Side chains at the interface of a minibinder and a YdhG-like protein

The starting design is a helical minibinder of 93 residues that rests against strands and loops of its target, a YdhG-like domain-containing protein from Actinomycetes. All structures and changes in binding here come from computation, not measurement.

Target sequence: MSTTKSSTEPTTAKASKPDKATQDLQDVVDKIAGWPEPYATIGARLHETILSAGPKLKPRIWYGMPGYATSRTAPVVVFFRLDDGNMSLGLSEKATVAREPGTTLHPSAWFLTEIDDPTLAKVSELVRTAFS

Starting design: SLAGAFVSDEELARIVREKDVDRMAEVLERVILAEGLEGLYRFFAASKSPIVREFAEDFGPFLNFLRFYPGISRSRKKTFKYLRGFAEDWERR

Modelled complex:
């Protein structure tokens, strides 16, 4: 169970209780770390890549998944999940997506089979677009 | 009422008030098994409890998520996994 404690002072002598944003981050990190390998490692790389692509994003658990939004209270836009040994990155209905004018087909999900440099570059681009 | 068929309305109000995630997930899973996803709407509409009706207002967005991802909603196992995720999110409020 999460309990929000709203103040953290910057010095070690004056450190106090963690705030909600710190707890949300820890909950996401803990969720990913609880996955079996290799998915815990893959998920950690994906988490870091998402936050690097959008340094102001706030992670939180969303429907039991790692989720990312522009603020702690904004809707989740990017998320990823692990089901039956398959990882996928998803965009919620709030995502901005690039599309060709006049099309009726829009991307919303990608399955991941491994983490390599081209995959990380694509994820970075998807994150930048989804929040633009 | 449909709520009475699975739990009393008083017990449902207690589950919501106390944020009993495990009992809530069990009840919702039973409703889905008996009535399908559409049964969840009817289940909450049958409650006379204001606290249960307030909880139910968050169900619309969750049902939309399931409809947007048929790879989840067509699997009972995955539907129940994310239903528990929804209930855990609600507990954190």

From the binder's fifth helix, Phe62 meets target Tyr63, while Phe65 lies against target Trp62, Tyr63, Met65 and Phe79. Binder Tyr69 follows in a loop, and Ile72, in the sixth helix, leans on target Arg81. The seventh helix runs from target Asp83 and Asp84, which pair with its lysines, back to Tyr63. Each mutant is made from the running best, initially this design, and compared with it.

What happens if the binder takes the edit Phe62Val? Predicted affinity decreases sharply. The phenylalanine ring rests against target Tyr63, and with valine the binder has no reliable placement. A short, branched side chain probably cannot replace that aromatic surface.

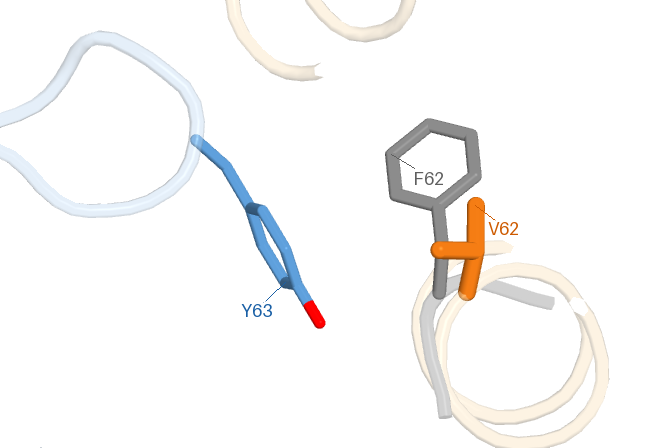
Phe62Val is overlaid on the earlier pose beside target Tyr63, with the old side chain gray, the new one orange and the target blue. These views use one predicted model apiece and draw its polar contacts as dashes; the text counts only contacts that most of the models share.

How do Tyr82Met and Asp89Glu fare together in the seventh helix? They are predicted to be very damaging. Binder Tyr82 touches target Met65 and Arg81 and hydrogen-bonds to Asp83, while binder Asp89 lies against target Trp62 and bonds to the Tyr63 backbone. The mutant yields no convincing complex, and either edit could be responsible.

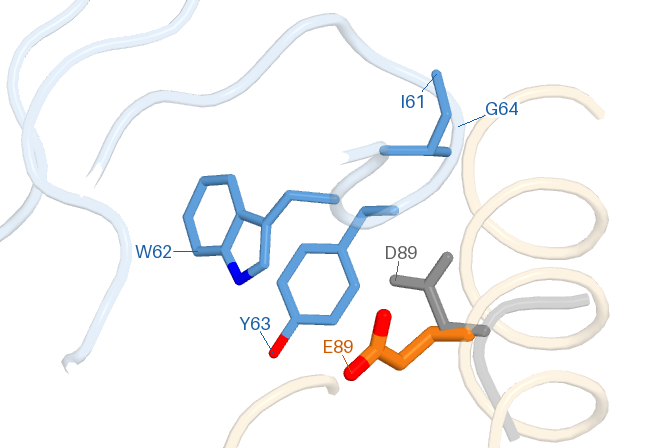
Asp89Glu is overlaid on the earlier pose near target Ile61, Trp62, Tyr63 and Gly64.

What about Gly85Leu, in the same helix? It is predicted to diminish binding greatly. The glycine only grazes target Tyr63 and Gly64, and the mutant's position is uncertain. Having no side chain here may be what lets the helix approach that loop.

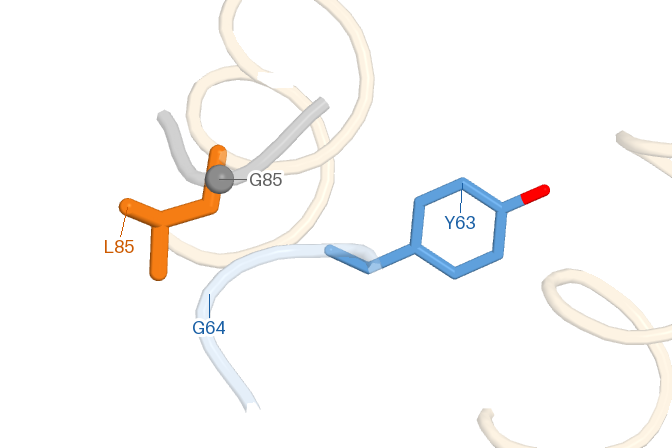
Gly85Leu is shown beside target Tyr63 and Gly64.

What does Ile72Gln do in the sixth helix? It brings a large decrease in predicted affinity. Isoleucine lies against target Arg81, and no dependable arrangement emerges with glutamine. Arginine has a hydrocarbon stem, which plausibly suits a nonpolar neighbor better than an amide.

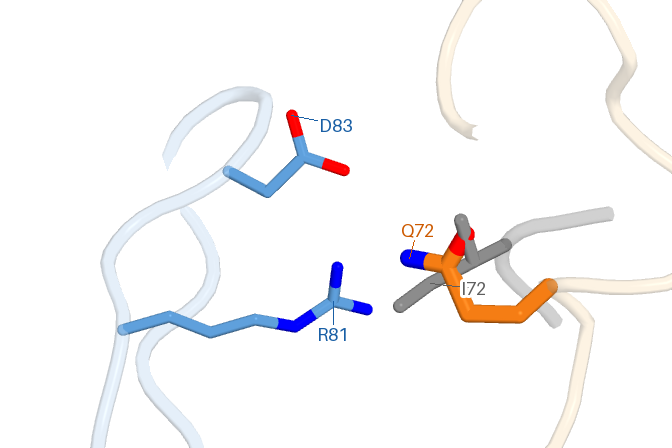
Ile72Gln appears with target Arg81 and Asp83.

And if the edit is Ile72Val, paired with Glu91Lys? This mutant is predicted to be severely damaging, and it cannot be placed with confidence. Valine may be too short to cover target Arg81. Binder Glu91 has no lasting target contact, but its charge reversal could also contribute.

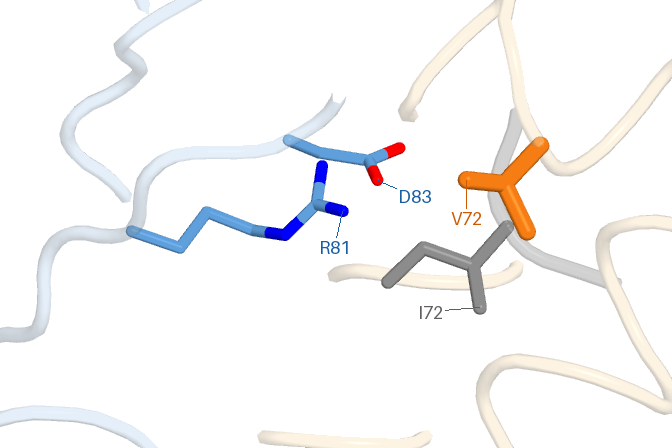
Ile72Val appears with target Arg81 and Asp83.

What follows from Gly71Asp, next door in the sixth helix? Predicted affinity increases greatly, and this mutant becomes the running best. Glycine makes no steady contact, whereas aspartate forms a salt bridge with target Arg81. The likely benefit is that the binder now answers the arginine's charge while Ile72 still lies alongside it.

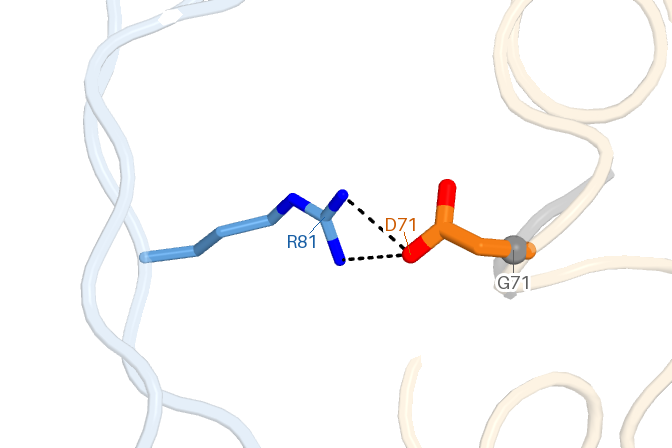
Gly71Asp is shown with target Arg81.

With Asp71 in place, how does Lys78Leu fare in the seventh helix? It is predicted to be tolerated, with binding about unchanged, and is not carried forward. Both side chains rest against target Asp83. The lysine's original salt bridge to target Asp84 is already absent in the running best, so its charge may be worth little.

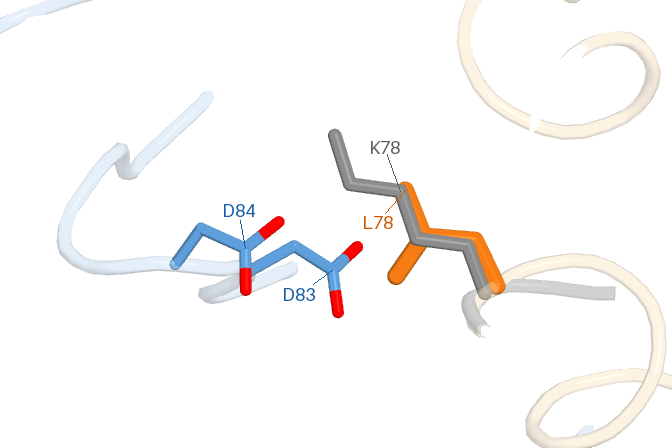
Lys78Leu is drawn beside target Asp83 and Asp84.

What comes of combining Phe62Glu with Tyr69His? The pair is predicted to diminish binding drastically, leaving no trustworthy model of the complex. Binder Phe62 contacts target Tyr63, and binder Tyr69 lies on target Phe79 while hydrogen-bonding to the backbone of Leu91 and Ser108. Glutamate puts charge at an aromatic contact, and histidine may fall short of those backbone partners, but the two effects cannot be separated.

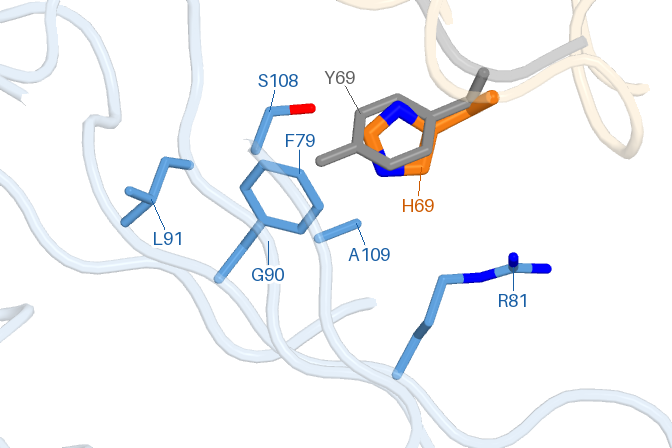
Tyr69His is shown among target residues including Phe79, Leu91 and Ser108.

How does the fifth helix respond to Pro61Lys? Predicted affinity holds about level, and the running best stays. Either residue only brushes target Tyr63. Elsewhere, binder Lys78 regains its salt bridge to target Asp84, without evident net benefit.

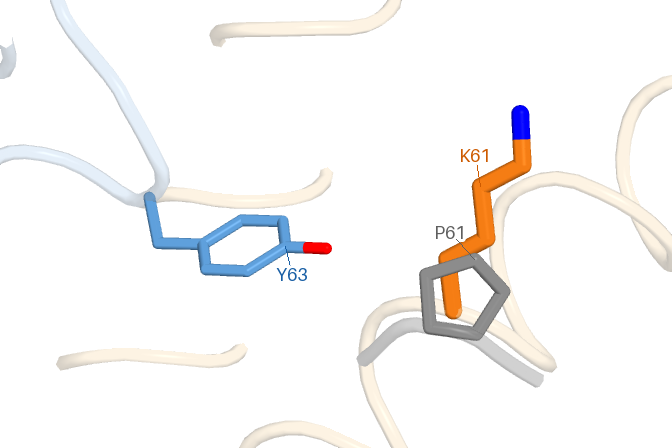
Pro61Lys is drawn near target Tyr63.

What does Lys78Ile bring? It is predicted to diminish binding. Isoleucine keeps the contact with target Asp83 and adds Asp84, and binder Tyr82 picks up target Arg81, so the contacts do not explain the loss. One possibility is that isoleucine, which branches close to the backbone, suits this helix less well than lysine or leucine.

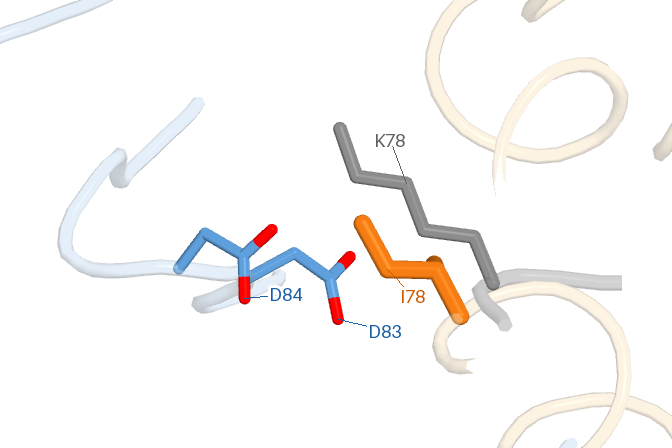
Lys78Ile is drawn beside target Asp83 and Asp84.

What happens with Tyr82Met alone? Predicted affinity decreases steeply. In the running best, this tyrosine fits against target Tyr63, Met65 and Asp83 and hydrogen-bonds to the aspartate. Methionine offers neither ring nor hydroxyl, which may be why the mutant finds no clear seat. This edit could account for the earlier result with Asp89Glu, whose own effect remains unknown.

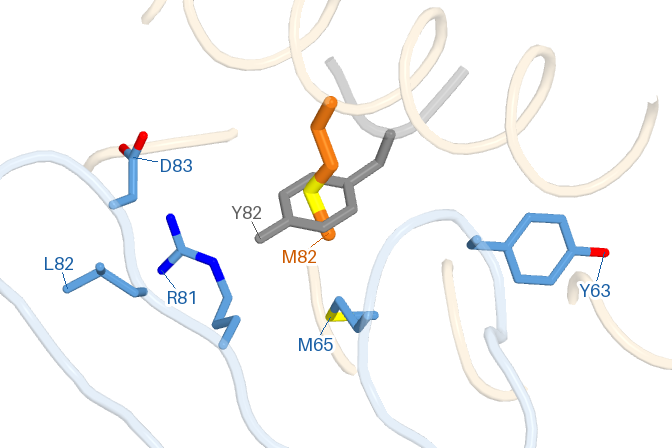
Tyr82Met is shown among target residues including Tyr63, Met65 and Asp83.

One helical turn along, what is the effect of Phe86Ile? It is predicted to be highly damaging. Phenylalanine presses on target Tyr63, and with isoleucine the binding arrangement is unresolved. Hydrophobic character alone seems insufficient here.

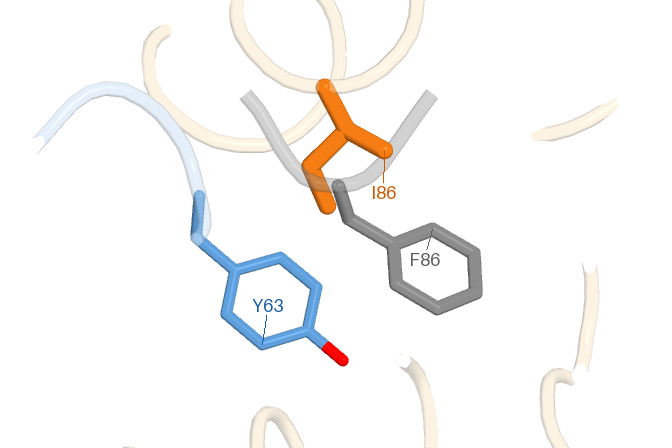
Phe86Ile appears beside target Tyr63.

How do Phe44Leu and Asp89Gln work out together? They are predicted to boost binding, and both join Asp71 in the running best. Binder position 44, in the fourth helix, has no steady target contact before or after. Gln89 keeps the packing and backbone hydrogen bond with target Tyr63 but loses Trp62, and binder Tyr82 also stops touching Tyr63. These contacts do not explain the gain. A neutral amide may suit the loop better, or leucine may help the binder's fold, but neither edit is tested alone.

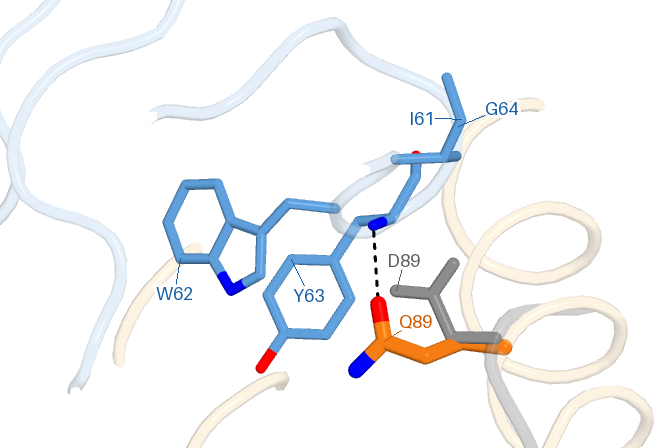
Asp89Gln is shown with target Ile61, Trp62, Tyr63 and Gly64.

What about Phe86Leu in this new background? A large decrease in predicted affinity follows, and the binder cannot be positioned reliably. Leucine generally suits helices, so the shared shortcoming of leucine and isoleucine is probably the missing flat ring against target Tyr63.

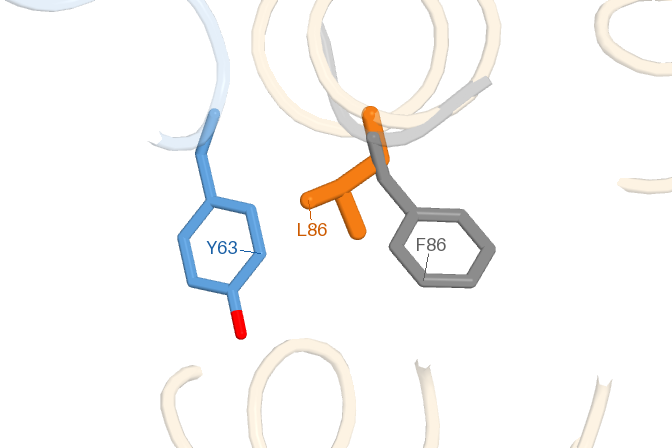
Phe86Leu is overlaid on the earlier pose beside target Tyr63.

How does Lys78Leu fare alongside Leu44 and Gln89? Here it is predicted to be advantageous, and it enters the running best. Leucine rests on target Asp83 just as lysine does, so the contacts give no reason for the difference. Since the same edit is neutral earlier, its value may depend on the surrounding sequence.

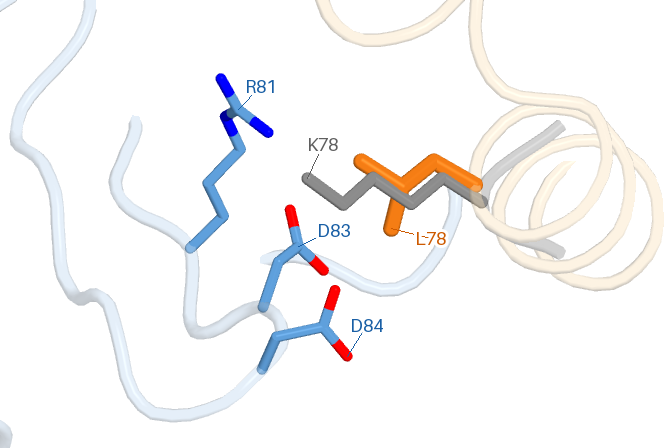
Lys78Leu is drawn with target Arg81, Asp83 and Asp84.

What results from Ile72Glu? It is predicted to diminish binding severely. Glutamate could in principle pair with target Arg81, where isoleucine rests, yet no credible complex emerges. Binder Asp71 already supplies a negative charge, and the result with glutamine likewise suggests that position 72 needs nonpolar bulk.

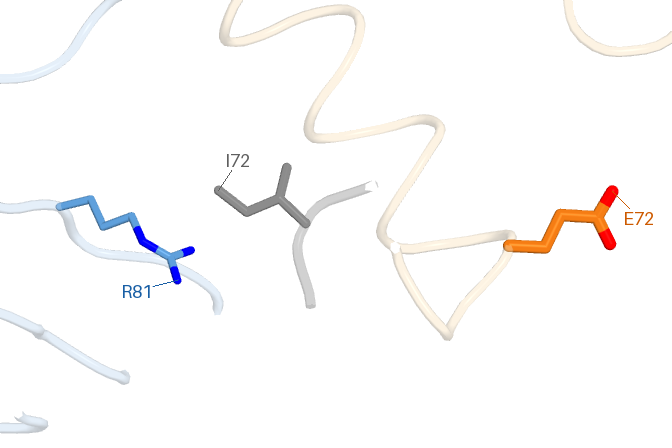
Ile72Glu is overlaid on the earlier pose beside target Arg81.

The best design overall carries Phe44Leu, Gly71Asp, Lys78Leu and Asp89Gln. Its interface is modelled with confidence, and its predicted binding is far better than that of the start.

Final design: SLAGAFVSDEELARIVREKDVDRMAEVLERVILAEGLEGLYRFLAASKSPIVREFAEDFGPFLNFLRFYPDISRSRKLTFKYLRGFAEQWERR

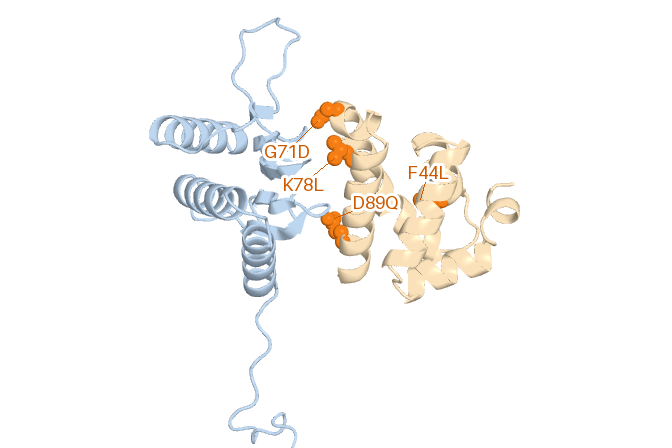
The whole final complex shows the target in pale blue, the binder in pale orange and the side chains that differ from the start as orange spheres.

What, then, does this target want from a binder? The predictions favor aromatic rings around target Tyr63, supplied by binder Phe62 and Phe86, and a tyrosine at binder position 82 to meet target Met65 and Asp83. Binder Phe65 and Tyr69 also lie at the heart of the modelled interface, though neither is varied alone. At target Arg81, the favored arrangement is an aspartate at binder position 71 beside an isoleucine at 72.

Along the seventh helix, the best design keeps salt bridges from Lys77 and Lys81 to target Asp84 and Asp83, respectively. Leucine is neutral or helpful at position 78, and glutamine at 89 is favored in company with Leu44. The predictions argue against trading the interface rings for aliphatic side chains, adding bulk at binder Gly85, making position 72 polar, or placing isoleucine at 78.